# Changing a minibinder's interface with a Gigasporaceae protein

The target is 24926_t:CDS:1 from Gigasporaceae, possibly a single domain of that protein: MLQLSTLKRMLVTFLEEFKRARQSWNDLNDEGFTLANTLVNTKLQERITNNPSDCSPESNDFICLNDDHNILDDKVAILKESLQQIVEKMAKQLTKMKMQILQMEFLLEEACESMGEEFVYNNLLYLSCSLETFGKFIFNYQIGFLILNIL

The starting binder has 65 residues: DDDDFVAIVNLDNDDSVDAIASFFLAEFKKSSGSSSSILYKLVYEYFIASLKLKKLQRVLKKVDR

Computed backbone of the complex, before any changes:
Amino acid sequence: MLQLSTLKRMLVTFLEEFKRARQSWNDLNDEGFTLANTLVNTKLQERITNNPSDCSPESNDFICLNDDHNILDDKVAILKESLQQIVEKMAKQLTKMKMQILQMEFLLEEACESMGEEFVYNNLLYLSCSLETFGKFIFNYQIGFLILNIL
Amino acid sequence: DDDDFVAIVNLDNDDSVDAIASFFLAEFKKSSGSSSSILYKLVYEYFIASLKLKKLQRVLKKVDR
Repeated sequence: MLQLSTLKRMLVTFLEEFKRARQSWNDLNDEGFTLANTLVNTKLQERITNNPSDCSPESNDFICLNDDHNILDDKVAILKESLQQIVEKMAKQLTKMKMQILQMEFLLEEACESMGEEFVYNNLLYLSCSLETFGKFIFNYQIGFLILNIL
Repeated sequence: DDDDFVAIVNLDNDDSVDAIASFFLAEFKKSSGSSSSILYKLVYEYFIASLKLKKLQRVLKKVDR
């Protein structure tokens, strides 16, 4: 009985830590998306400046000025660095999310060994996920990443 | 290529990422037999986040010359 209440408290703690990392990841994703859109638009403007044949020839006197090209290059470099930093922070939060899942899985495995699988199932039904099932999900996520890299 | 950049810019429209993730999770769900556990939901959310991060990483690759 005391071990069950401790187990539940630990699982809730890991879940709360997962939720905090998820929220931080979401906030970073919103910023990253904005930076990515700005970066792509700025890079497209840079390509137009570098290839004047895509520019309207009748339109303007400032097309393809050396200063405009250098300004766009500088802007692209700044945006790229900012996006790289966001991506690195997002990867750290993603790692935290994975670690909380693994900690909950490990804790449930120990509980099954200590208290018996049927007891854990009957008292923690809403949290249960077999280790075999979880291991299959992690393996299949790795395959999914490979397929998305091909696509 | 400029078409590749346009495809990456549509990151707000996660339909392709959501469709791929939903397909893989539906296949995993059939094999696992359990879709209601909290751990399954957390794994699903982790997987979706991983795919979205991958799309942002592709932007950095395509811009990097």

The binder's third helix supplies most of the starting interface. It lies along a largely hydrophobic target surface that includes Phe18, Trp25, Val87, Met90 and Ile101, and charged binder residues pair with target Arg22 and Lys80. All structures and outcomes here are computed predictions, not measurements. Each step alters the best design so far, called the parent.

1. L42A shortens a binder leucine touching target Leu15, Phe18, Ile101 and Met104, and L56Y replaces one touching target Gly32, Phe33 and Met90. The predicted verdict is neutral, so the parent stays. In a shifted pose, Tyr56 hydrogen-bonds to target Asn29 and the backbones of Asn29 and Phe33, while Ala42 keeps only Phe18 and Ile101. A gain and a loss may be cancelling.

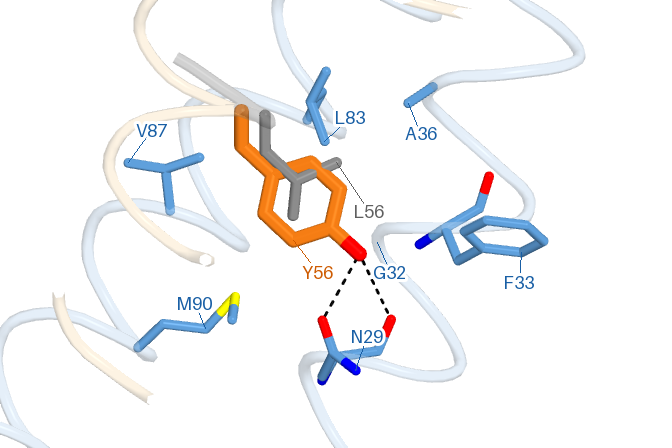
L56Y, with the old side chain gray, the new one orange, and target residues including Asn29, Phe33 and Met90 blue. These views use one predicted model apiece and draw its polar contacts as dashes; only those that persist from model to model count as bonds in the text.

2. F5L replaces a binder ring resting on target Arg47, and D12G removes a loop side chain that grazes target Phe33. The short version: likely no change in binding, and neither is kept. The pose moves, Leu5 meets target Val40 and Leu44, and packing on target Leu127, Phe134 and Phe137 is reduced, apparently an even trade.

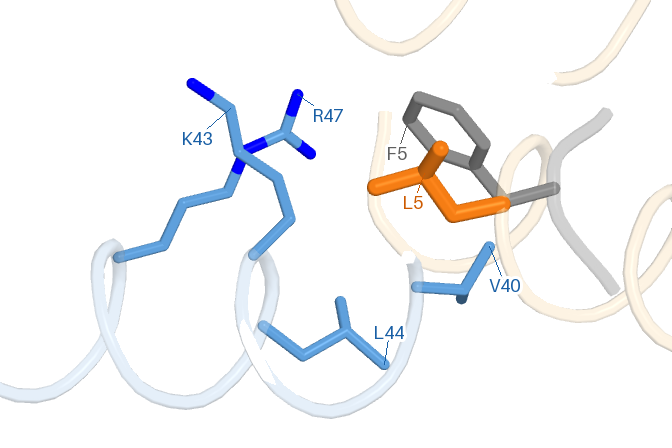
F5L near target Val40, Leu44 and Arg47, with the old binder laid onto the new pose.

3. K29L alters a binder lysine with no lasting target contact, and L56G removes the side chain lying against target Gly32, Phe33 and Met90. The predicted outcome is a large loss of binding, and the parent stays. No reliable pose emerges. Glycine would leave a gap and tends to destabilize helices, so L56G is the likelier cause.

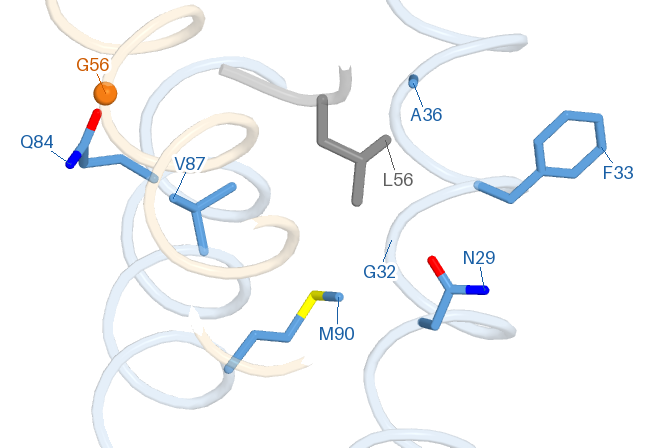
L56G near target Gly32, Phe33 and Met90, with the variant laid onto the parent's pose.

4. L51V trims a binder leucine touching target Leu148, while L56Y again replaces the one beside target Gly32, Phe33 and Met90. In this model, the pair appears to leave the binder better at binding, and both changes enter the parent. Val51 only brushes Leu148. Tyr56 repeats its hydrogen bonds and extends its packing to target Ala36, Leu83 and Val87. Tyrosine plausibly suits this patch by offering both a broad ring and a polar tip, though its effect is not isolated.

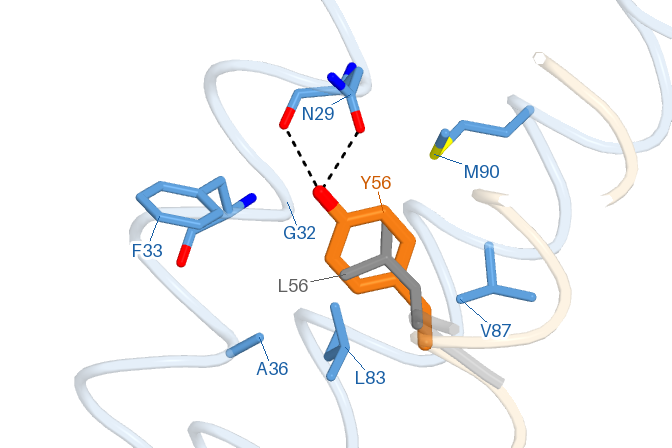
L56Y among target Asn29, Phe33, Leu83, Val87 and Met90.

5. L39F enlarges a binder leucine touching target Phe134, and R65W replaces the terminal arginine, which grazes target Lys43 and Arg47. The computed effect on binding is unfavorable, and both are dropped. Binder Phe39 now meets target Met104 and Leu108, and Trp65 lies on Arg47. These added contacts do not explain the loss.

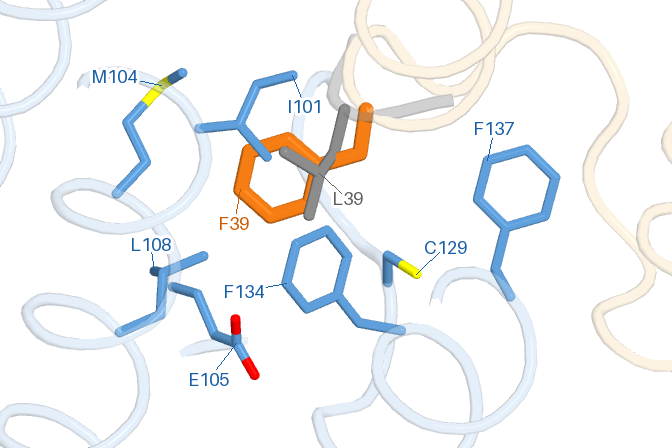
L39F near target Met104, Leu108 and Phe134.

6. V9I and Y40R change binder residues that touch target Leu151 and Phe137, respectively. The predicted verdict is a loss, so the parent stays. Neither new side chain holds a contact, and binder Val43 leaves target Tyr141. Reduced hydrophobic packing is a reasonable explanation.

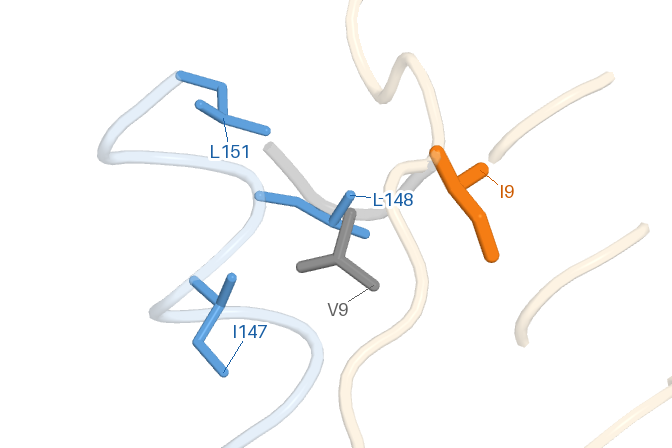
V9I near target Ile147, Leu148 and Leu151.

7. V9L alters the same binder valine beside target Leu151, and E45R reverses the charge of a glutamate salt-bridged to target Arg22. The short version: likely much worse binding, and neither is kept. Leu9 finds no steady partner, and binder Arg45 sits against Arg22. Turning attraction into repulsion probably hurts, though packing on target Phe137 and Tyr141 also declines.

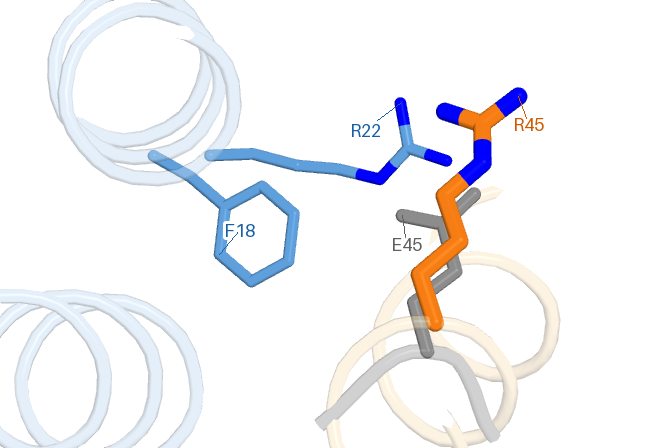
E45R beside target Phe18 and Arg22.

8. V43M lengthens a binder residue touching target Ile101, Phe137 and Tyr141, and L60Y enlarges one touching target Lys80, Leu83 and Gln84. The modelled outcome is a large loss of binding, and the parent stays. The variant cannot be placed with confidence, so crowding at either site is only a guess.

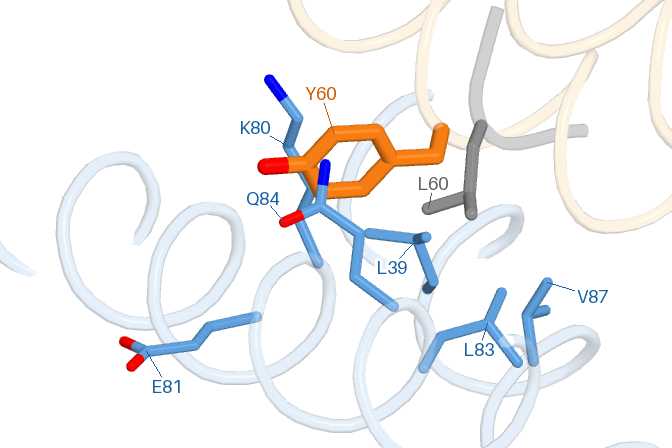
L60Y near target Lys80, Leu83 and Gln84, with the variant laid onto the parent's pose.

9. K52F replaces a binder lysine lying on target Trp25, and L53Y replaces a leucine among target Val87, Met90, Ala91 and Leu94. In this model, the binder appears worse at binding, and both are dropped. Phe52 keeps Trp25, but Tyr53 loses Met90. That nonpolar patch may fit leucine better than a long ring bearing a hydroxyl.

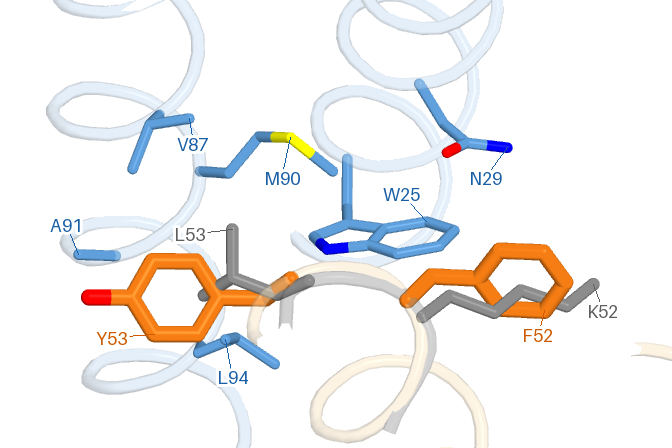
L53Y and K52F near target Trp25, Val87, Met90 and Leu94.

10. S37A alters a binder serine that skims target Tyr126, Leu127 and Ser128, and L39V shortens the leucine on target Phe134. The predicted effect on binding is unfavorable, so the parent stays. Ala37 holds no contact, and Val39 only grazes target Ile101, Met104 and Leu108. The pose also shifts, taking binder Phe28, Tyr40 and Val43 off target Phe137, which may account for the loss.

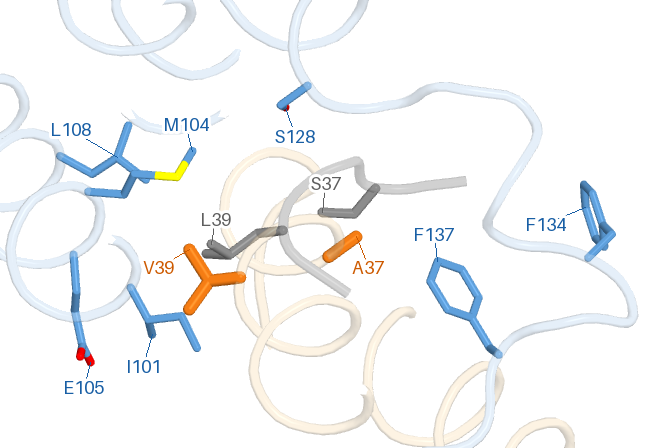
L39V and S37A near target Met104, Ser128, Phe134 and Phe137.

11. S50F enlarges a binder serine that brushes target Leu94, and D64Q neutralizes the aspartate paired with target Lys80. The computed verdict is neutral, and neither is kept. Phe50 settles against target Leu94, Gln142 and Phe145, but the salt bridge disappears, along with some packing elsewhere. These effects may offset each other.

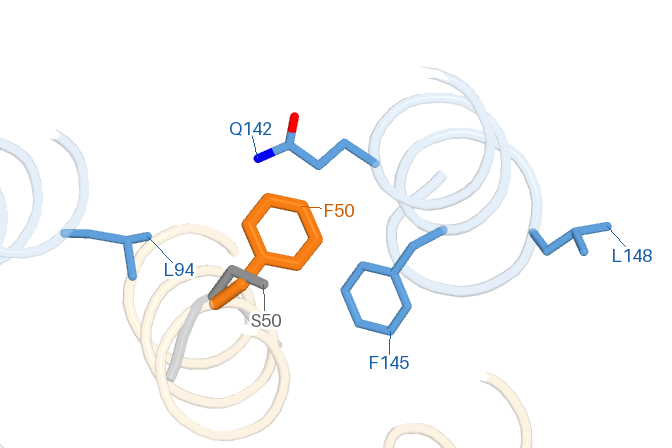
S50F near target Leu94, Gln142 and Phe145.

12. F28L replaces a binder ring touching target Lys136, Phe137 and Asn140, and L60F replaces the leucine on target Lys80, Leu83 and Gln84. The short version: likely no change in binding, so the parent stays. Leu28 retains only Phe137, while Phe60 keeps the leucine's partners. A ring thus seems tolerable at binder position 60, pointing to the tyrosine hydroxyl or V43M as the trouble in step 8.

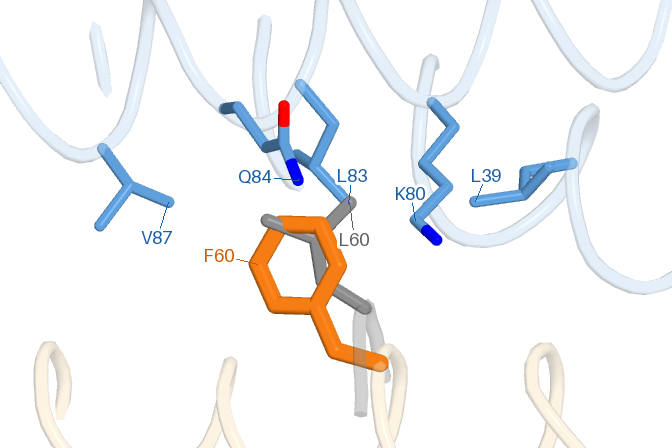
L60F beside target Lys80, Leu83 and Gln84.

13. L53Y again replaces the binder leucine among target Val87, Met90, Ala91 and Leu94, now with R58F at an arginine lacking any steady contact. The predicted outcome is a loss of binding, and both are dropped. Phe58 finds no partner, and Tyr53 again misses Met90. A repeated loss with a different companion strengthens the case against tyrosine here.

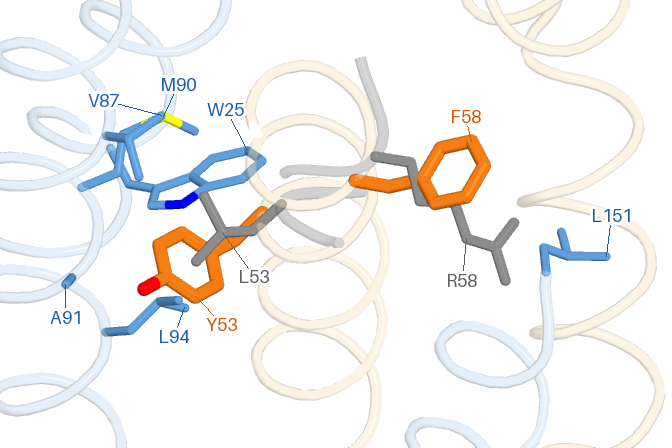
L53Y and R58F with target Val87, Met90, Leu94 and Leu151.

14. Y46K replaces a binder tyrosine lying across target Leu94, Lys98 and Ile101, and V51F enlarges the valine that grazes target Leu148. In this model, the binder appears far worse at binding, and the parent stays. There is no dependable pose to inspect. Removing a ring and putting a positive charge near Lys98 could be costly, though V51F may contribute.

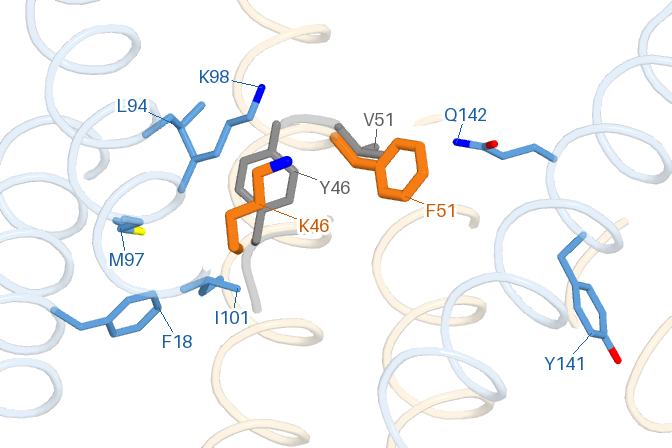
Y46K and V51F with target Leu94, Lys98 and Ile101.

15. F28Y adds a hydroxyl to the binder ring touching target Lys136, Phe137 and Asn140, and S35K changes a loop serine with no regular partner. The predicted effect on binding is favorable, and both enter the parent. In a shifted pose, Tyr28 rests on and hydrogen-bonds to target Glu105, Lys35 meets target Cys112, and binder Leu39 gains target Leu108. Contacts with Phe137 fall away. The new polar anchor may favor this placement, but the two changes cannot be separated.

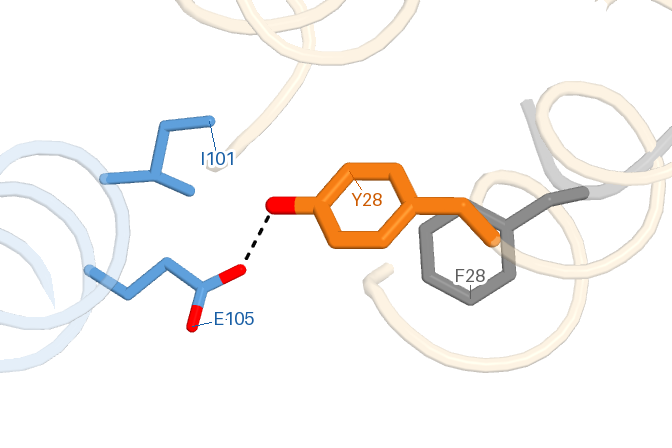
F28Y near target Ile101 and Glu105, with the old binder laid onto the new pose.

16. G33P alters a binder loop glycine without stable contacts, and L42A shortens the leucine on target Leu15, Phe18 and Met104. The modelled verdict is a loss, so the parent stays. The pose moves, Pro33 gains no partner, and Ala42 keeps only Phe18. Lost hydrophobic coverage is the likely cost, consistent with L42A masking a gain in step 1.

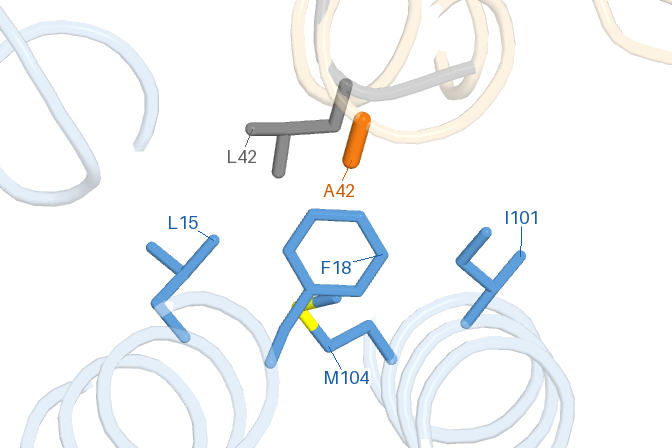
L42A among target Leu15, Phe18, Ile101 and Met104.

17. S31K changes a binder serine with no lasting contact, and V59F enlarges a valine that just reaches target Leu39, Val40 and Leu83. The short version: likely better binding, and both enter the parent. Phe59 packs against those residues and target Ala36, and binder Tyr56 regains Leu83. Lys31 has no steady partner, so filling this hydrophobic patch is the more plausible reason, although V59F is not tested alone.

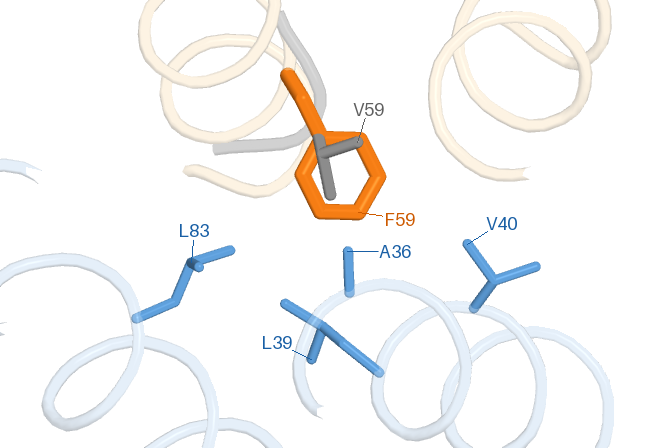
V59F among target Ala36, Leu39, Val40 and Leu83.

18. L39Y replaces the binder leucine on target Met104, Glu105 and Leu108, and K41R replaces a lysine that touches target Ile150 and hydrogen-bonds to the Asn149 backbone. The predicted outcome is a large loss of binding, and neither is kept. The pose shifts and Arg41 moves to target Ile138. Tyr39 hydrogen-bonds to Glu105 but gives up Met104 and Leu108, while binder Tyr28 loses Glu105. The new bond may simply displace an existing one at the expense of packing.

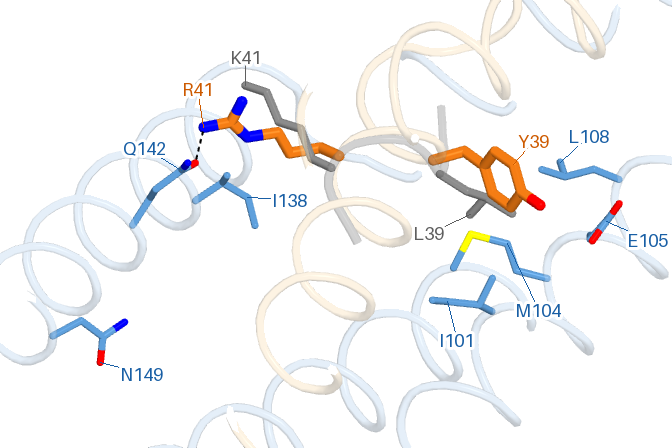
L39Y and K41R near target Met104, Glu105, Ile138 and Asn149.

The best design comes from step 17 and carries F28Y, S31K, S35K, L51V, L56Y and V59F. It is predicted to bind far better than the start, with a confidently modelled interface.

Its sequence is: DDDDFVAIVNLDNDDSVDAIASFFLAEYKKKSGSKSSILYKLVYEYFIASVKLKKYQRFLKKVDR

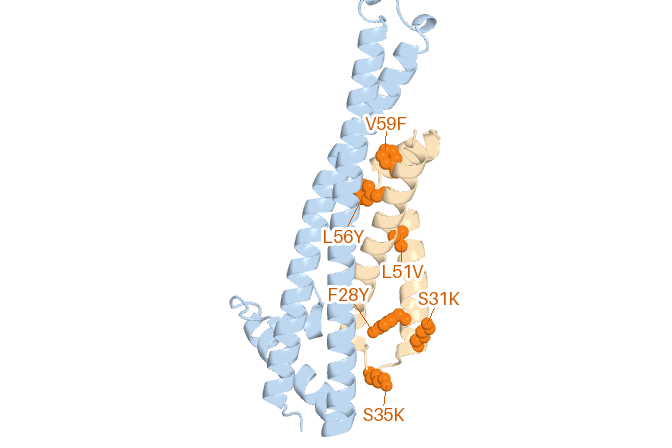
The final complex, with the target pale blue, the binder pale orange, and side chains that differ from the start as orange spheres.

For this target, the predictions favor a long helix with a closely fitted hydrophobic face. Large rings suit binder positions 56 and 59: tyrosine to hydrogen-bond around target Asn29, and phenylalanine to cover target Ala36, Leu39, Val40 and Leu83. Binder Tyr46 spans target Leu94 to Ile101. Leucine is the preferred residue among those tried at binder positions 39, 42 and 53, while position 60 appears to accept leucine or phenylalanine.

Around that face, the favored design pairs binder Glu45 with target Arg22, Asp64 with target Lys80, and Lys35 with target Glu109. Binder Tyr28 hydrogen-bonds to target Glu105, and Lys41 to the backbone of target Asn149.

The predictions disfavor binders with glycine at 56, alanine at 42, tyrosine at 53, a positive charge at 45 or 46, or valine or a ring at 39, as well as the pairs V43M with L60Y and V9I with Y40R. Every change comes with a companion, so these preferences are inferences, firmest where a pattern recurs.